The starting design is a nanobody directed at the ribonuclease VapC from Prosthecobacter.

Target: MVLADTNVWVDFLKGKNSDQRLGQMLWAGEIVTHWIVIGELAVGGLANRGQFLSDLRELERVEAATERESLVLIENRKLYGRGIRWNDVQLLASCLIHHVPLWTHDRRLHDAAMELGCAWQG

Starting design: QVQLVESGGGLVQAGGSLRLSCVVSGSTLSNYMMGWYRQAPGKQRELVAAILMSDSTYYVDSVKGRFTISKDNAKKTVYLQMNSLKPEDTADYFCNLKELRHPSDQVWGQGTQVTVSS

Predicted complex (target, then binder):
């Protein structure tokens, strides 16, 4: 089970994903979602919006880390000043607590996930 | 109970075309992913094409540009248009349906044989 970050979903929805890996993993039931990823997609320009959001809500979710857990992670692992956003930290914290690999197309977030031992490596 | 019935298989010469159909009964197509698998003799079953979330499509590289998956929600039917057929496309073709909520609870059709002669 792998948590796909918002940018992975955006690249999938644009079509023409050369490796088609998200599609293969969706078909295999290997993708989980997160309320932050759902929210970030929901504020975007979505084609077939009603059906897409309904489909996202059917997927298994990673339980979100609390505010406190996320703030503790920033301090203990020195995640500040690196271009890592608050929403990204919440994904990292959720993935660490629940032992779920994080898949992202953002190099900075991927490097942080590698350091923490929760990066999905393909 | 959801049931899948395939049709449209047969014998065709290389370079020819076939259109497979999969009729779904007992449900609508919404909230499902639909796919076509194939299995050649002595080989493992492989996913060939799928209609995924938000009607996005997937194709295995060996059929990309030659095969097209589509659906008709009103007829509750999924199609596989197979063009430029090659002898290596010879297989039993199976329709498969998966719920997003319960992807392990999949439904299979009985299969339809496609034979491509050289």
């Amino acid at each position: 089970m792998v948590l796909a970050d918002t940018n992975v979903w955006v690249d999938f929805l644009k079509g023409k994903n050369s490796d088609q890996r998200l599609g293969q993993m969706l078909w295999a039931g290997e993708i989980v979602t997160h309320w932050i990823v759902i929210g970030e997609l929901a504020v975007g320009g979505l084609a077939n919006r009603g059906q897409f959001l309904s489909d996202l809500r059917e997927l298994e979710r990673v339980e979100a880390a609390t505010e406190r857990e996320s703030l503790v992670l920033i301090e203990n692992r020195k995640l500040y000043g690196r271009g890592i956003r608050w929403n990204d930290v919440q994904l990292l914290a959720s993935c660490l607590i629940h032992h779920v690999p994080l898949w992202t197309h953002d190099r900075r977030l991927h490097d942080a996930a590698m350091e923490l031992g929760c990066a999905w490596q393909g | 109970q959801v049931q899948l019935v395939e049709s449209g298989g047969g014998l065709v010469q290389a370079g020819g075309s076939l259109r497979l159909s999969c009729v779904v009964s007992g449900s609508t197509l919404s909230n499902y992913m639909m796919g076509w698998y194939r299995q050649a003799p002595g080989k493992q079953r492989e996913l060939v094409a799928a209609i995924l979330m938000s009607d996005s499509t997937y194709y295995v590289d060996s059929v990309k540009g030659r095969f097209t998956i589509s659906k008709d929600n009103a007829k509750k039917t999924v199609y596989l248009q197979m063009n430029s057929l090659k002898p290596e496309d010879t297989a039993d073709y199976f329709c498969n349906l998966k719920e997003l909520r319960h992807p392990s609870d999949q439904v299979w059709g009985q299969g339809t044989q496609v034979t491509v002669s050289s």

Numbering runs sequentially along each chain, without an antibody scheme. The binder sits against a largely helical surface. Residues from its framework and all three CDRs surround target Trp27, while CDR2 extends toward target Phe12 and Phe52, and CDR3 reaches target Asp55 and Glu58. All structures and binding outcomes here are computed, not measured.

We begin with Lys98Trp in CDR3. The lysine lies against target Trp27 and hydrogen-bonds to its backbone. With Lys98Trp, the binder is predicted to bind far less avidly. No reliable pose emerges; a bulky indole probably cannot reproduce the lysine's slender reach to that backbone.

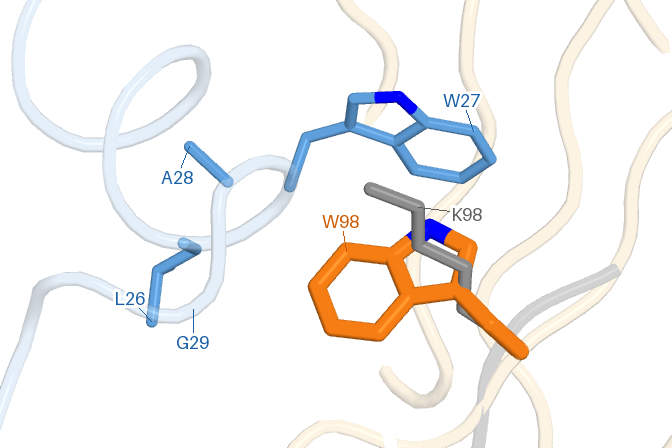
Lys98Trp laid onto the earlier pose near target Leu26, Trp27, Ala28 and Gly29, with the old side chain gray, the new one orange and target residues blue. In every panel, a dashed line is a polar contact in that particular model; some don't hold up in repeat predictions, and the text doesn't count them.

The next trial, Met33Ile, changes a CDR1 residue resting on target Leu26 and Trp27. Bearing this substitution, the binder is predicted to bind much less strongly. Its placement becomes uncertain. Isoleucine is also hydrophobic, but its shorter, branched shape may fit poorly.

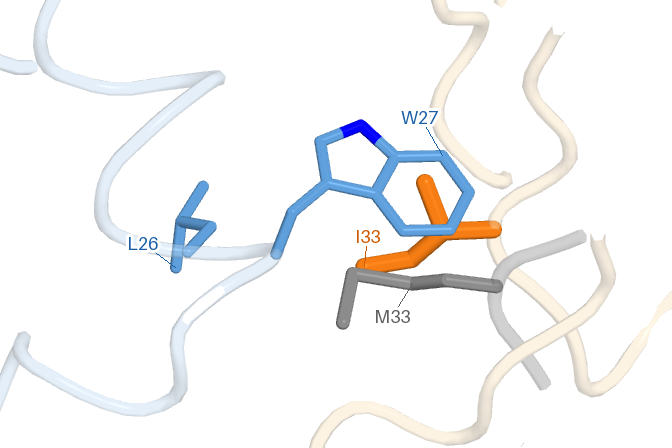
Met33Ile beside target Leu26 and Trp27.

Leu100Lys replaces a CDR3 leucine that touches target Asp55. When you put it into the binder, predicted affinity rises. The lysine keeps that contact and adds a salt bridge, plausibly a better match for a carboxylate. Binder Ser54 also gains a backbone hydrogen bond to target Asp55, while binder Asn31 loses its bond to target Gln51. This variant becomes the baseline.

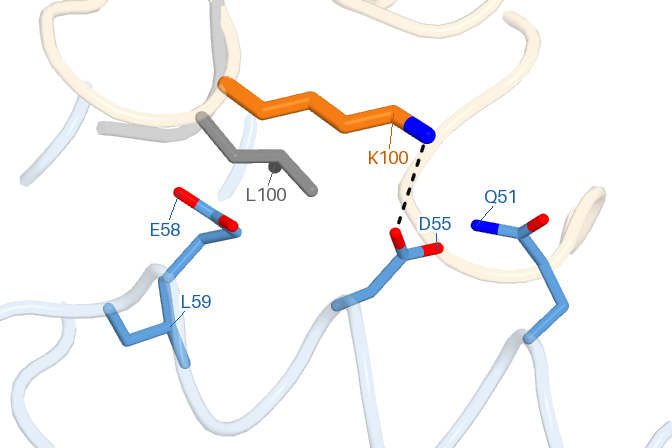
Leu100Lys with target Gln51, Asp55, Glu58 and Leu59.

Now consider Tyr58Ala + Arg101Asn. The CDR2 tyrosine lies on target Gln20 and Gln24, hydrogen-bonding to the latter; the CDR3 arginine forms a salt bridge with target Glu58. So, variant versus baseline: the variant is modelled as weaker. Alanine makes no lasting contact, and asparagine touches Glu58 without pairing charges. Either loss could be responsible.

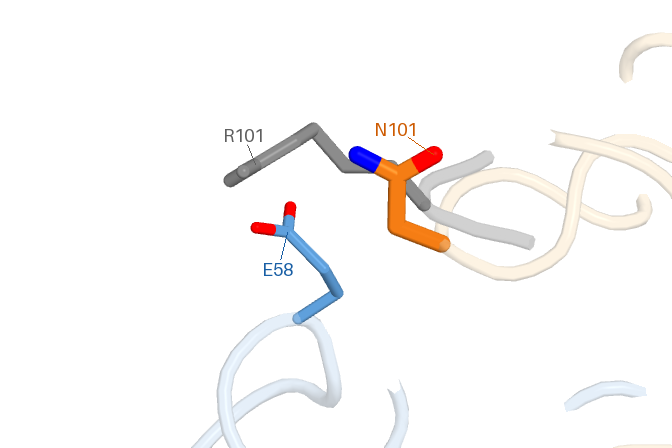
Arg101Asn beside target Glu58.

Gly35Val adds a side chain where the binder only grazes target Trp27. As a result, computed affinity decreases sharply. The model finds no dependable pose, perhaps because valine takes up space the target's indole needs.

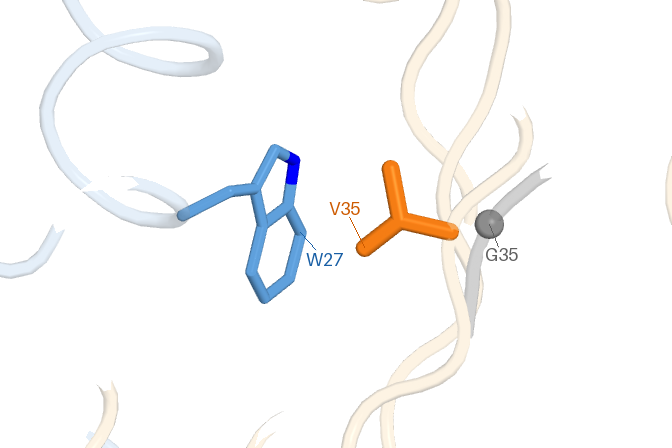
Gly35Val beside target Trp27.

Ser54Ala alters a CDR2 residue that touches target Phe52 and hydrogen-bonds through its backbone to target Asp55. With Ser54Ala, the binder is predicted to bind more avidly. Both interactions persist, although binder Met53 loses touch with target Trp9. The backbone bond needs no hydroxyl, and a methyl group may suit the phenyl ring better. Ala54 joins Lys100 in the baseline.

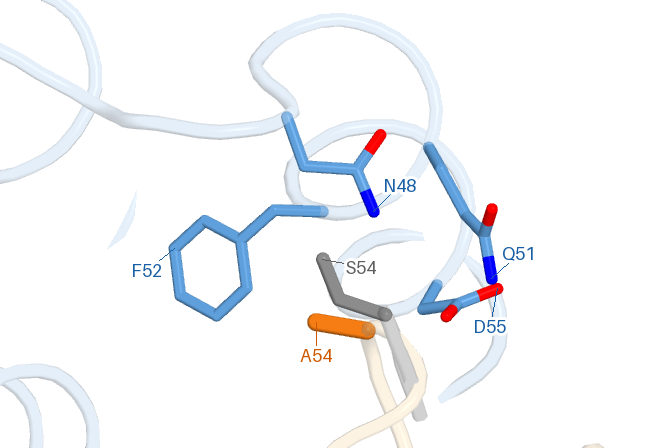
Ser54Ala with target Asn48, Gln51, Phe52 and Asp55.

Next door, Met53Ile changes a residue contacting target Leu26, Asp55 and Leu59. Bearing it, the binder is expected to bind with about the same strength. Isoleucine keeps these neighbours and adds target Trp9, suggesting that this mostly nonpolar pocket accepts different shapes. The baseline keeps methionine.

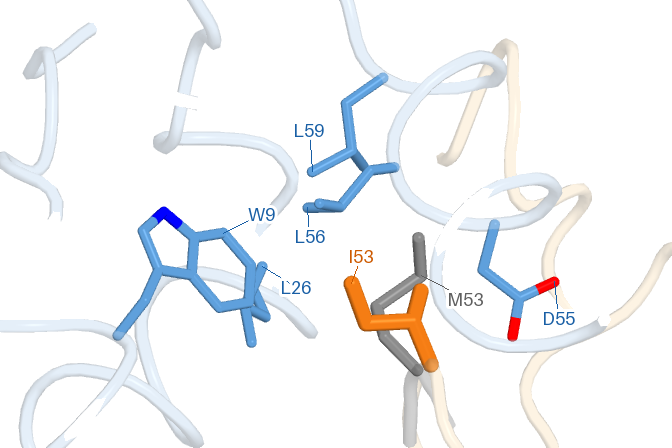
Met53Ile among target Trp9, Leu26, Asp55, Leu56 and Leu59.

Lys100Arg exchanges the lysine paired with target Asp55 for another cation. When you make this substitution, predicted affinity roughly holds. Arginine bridges target Asp55 and Glu58, and binder Met53 picks up target Trp9 and Leu56, but binder Arg101 loses its salt bridge to Glu58. The gains and loss may cancel. Lysine stays.

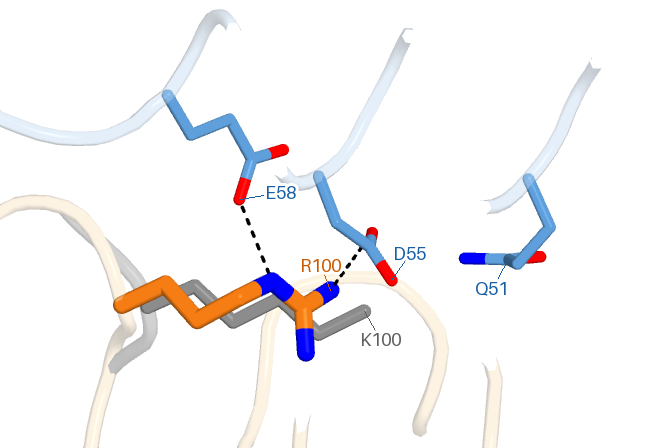
Lys100Arg with target Gln51, Asp55 and Glu58.

In Tyr59Trp + Lys98Pro, the tyrosine being replaced only brushes target Gln20, while the lysine bonds to the backbone of target Trp27. Against the baseline, this variant is predicted to bind far more weakly. The new tryptophan still just brushes Gln20; proline touches Trp27 but cannot donate the hydrogen bond. That loss is a plausible cause, though the pair prevents firm attribution.

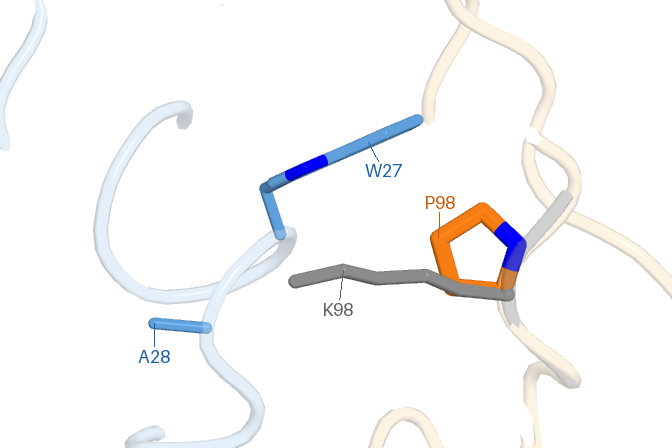
Lys98Pro beside target Trp27 and Ala28.

Tyr58Thr removes the binder's ring lying across target Gln20 and Gln24. As a result, modelled affinity decreases. Threonine hydrogen-bonds to Gln20 and touches target Gly23, but Gln24 is left uncovered, and binder Met53 slips off target Leu26. A small polar residue apparently cannot replace the broad aromatic face.

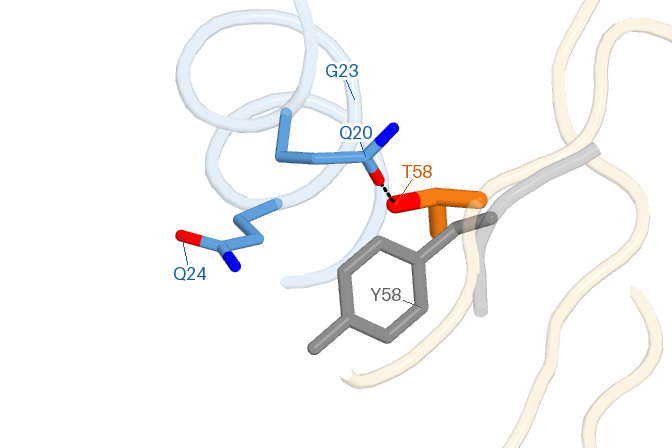
Tyr58Thr with target Gln20, Gly23 and Gln24.

Leu52Asn changes a CDR2 leucine nestled against target Gly23 and Trp27. With this substitution, the binder is expected to bind much less avidly. No convincing pose is found. Asparagine is similar in size, so the likely problem is a polar amide in nonpolar surroundings.

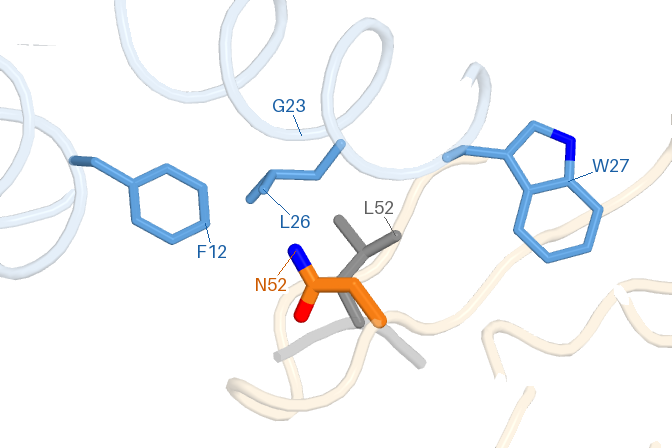
Leu52Asn among target Phe12, Gly23, Leu26 and Trp27.

Ser56Val + Thr57Ala changes a serine touching target Phe12 and a threonine with no consistent target contact. Bearing both, the binder has essentially unchanged predicted strength. Valine still meets Phe12 and alanine stays out of contact, so little seems to change at the interface. Neither is kept.

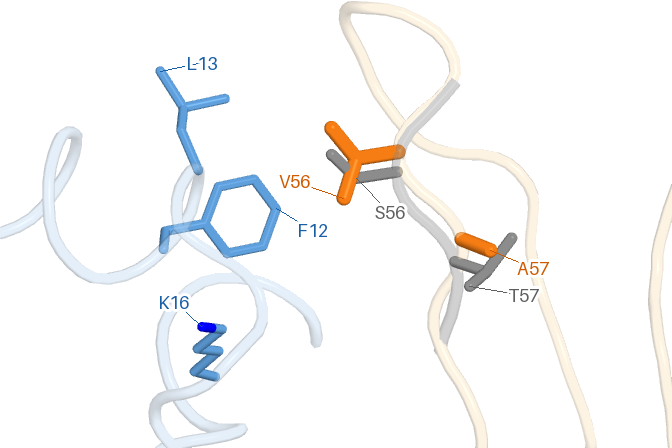
Ser56Val + Thr57Ala near target Phe12, Leu13 and Lys16.

Met53Leu + Asp105Asn changes both the methionine contacting target Leu26, Asp55 and Leu59 and a CDR3 aspartate that has no regular partner on the target. When you put both in, predicted affinity rises. Leucine trades Leu26 for target Trp9, and asparagine remains out of contact. Leucine may fit better, or removing a negative charge may help near an acidic patch; the trial cannot separate these. Both enter the baseline.

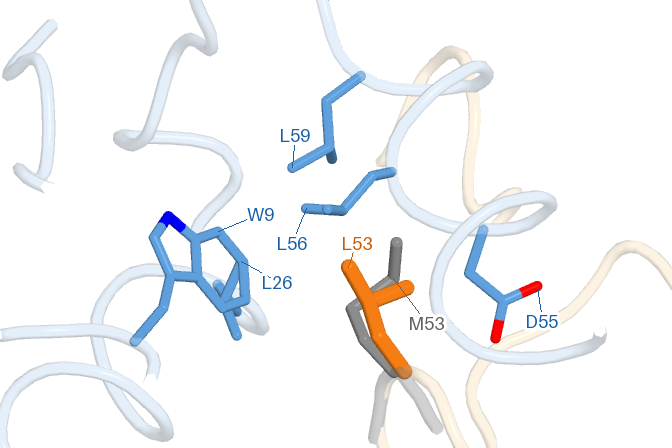
Met53Leu among target Trp9, Leu26, Asp55, Leu56 and Leu59.

Met33Gln returns to the binder methionine on target Leu26 and Trp27. So, variant versus baseline: the variant is computed to bind more weakly. Glutamine still touches Trp27 and hydrogen-bonds to the Leu26 backbone. Taken with the isoleucine result, this suggests the site prefers a side chain that is both unbranched and nonpolar.

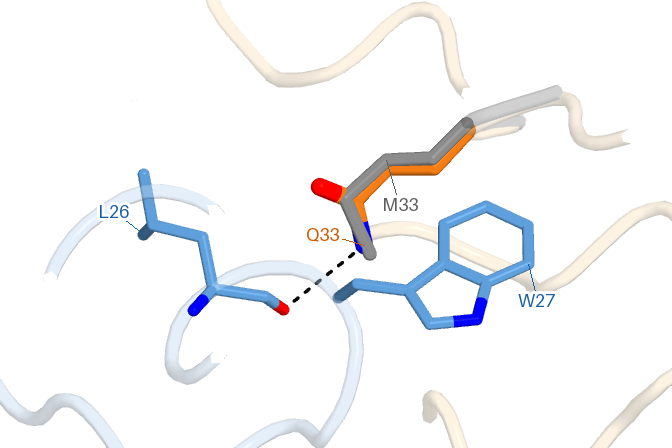
Met33Gln beside target Leu26 and Trp27.

Ser56Val is now tried alone, at the binder serine touching target Phe12. As a result, predicted affinity stays about level. Valine preserves the contact, and its extra hydrophobic surface again seems to add little. Serine remains.

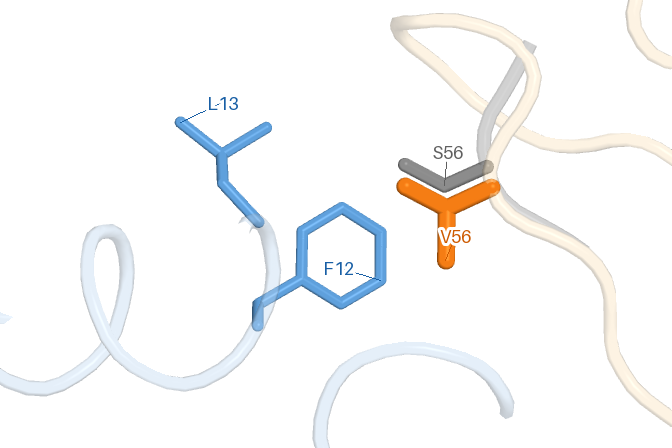
Ser56Val beside target Phe12 and Leu13.

Asp55Gly + Ser56Thr changes the binder's own Asp55, which hydrogen-bonds to target Gln51, and the serine against target Phe12. With this pair, the binder is predicted to bind far less avidly. The pose shifts: glycine hardly reaches Gln51, and threonine hydrogen-bonds to target Asp55. Binder Leu52 and Leu53 also gain contacts on the acidic patch, but Leu52 leaves target Gly23 and Trp27, and binder Met33 leaves target Leu26. Since valine is tolerated at position 56, a loop loosened by glycine is a reasonable but untested explanation.

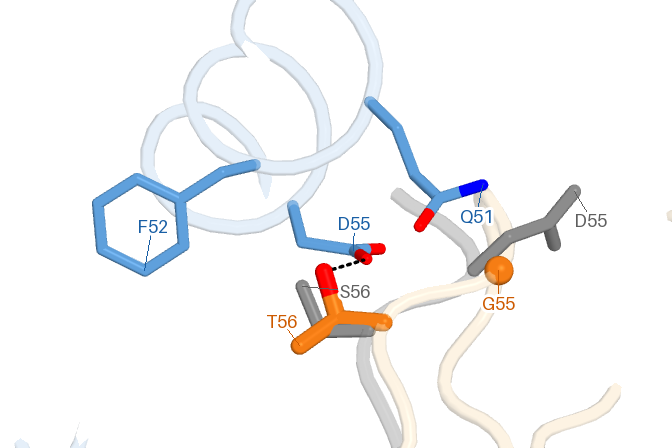
Asp55Gly + Ser56Thr near target Gln51, Phe52 and Asp55, with the old binder laid onto the new pose.

The best design overall carries Met53Leu + Ser54Ala + Leu100Lys + Asp105Asn. Its interface is modelled with confidence, and it is predicted to bind far better than the start.

Final design: QVQLVESGGGLVQAGGSLRLSCVVSGSTLSNYMMGWYRQAPGKQRELVAAILLADSTYYVDSVKGRFTISKDNAKKTVYLQMNSLKPEDTADYFCNLKEKRHPSNQVWGQGTQVTVSS

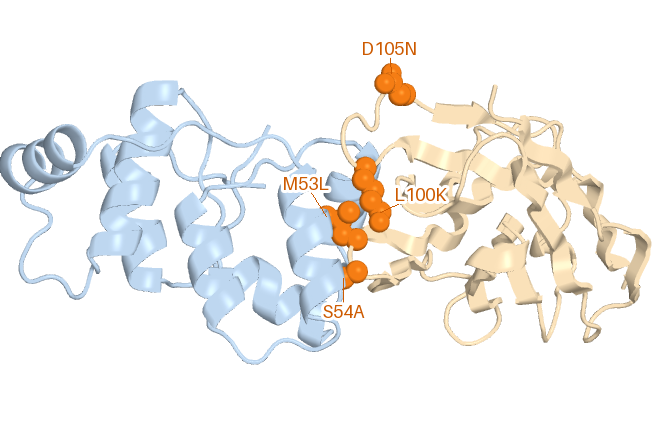
The final complex, target pale blue and binder pale orange, with side chains that differ from the start as orange spheres.

What does this target want? The predictions favor a close, largely nonpolar enclosure for its Trp27: binder Met33 and Leu52, room left by Gly35, and Lys98 reaching the target backbone. Framework Tyr37 and Leu47 also line this site but are untested. In binder CDR2, the predictions favor a hydrophobic residue at 53, alanine at 54 beside target Phe52, and tyrosine at 58 across target Gln20 and Gln24; position 56 accepts serine or valine. Opposite target Asp55 and Glu58, they favor positive charge at binder position 100, probably supported by Arg101.

The predictions argue against branched residues at binder positions 33 and 35, polar ones at 33 and 52, replacing Lys98, shrinking Tyr58 and, less certainly, glycine at 55. New hydrogen bonds do not appear to repay lost packing around the target's Leu26 and Trp27.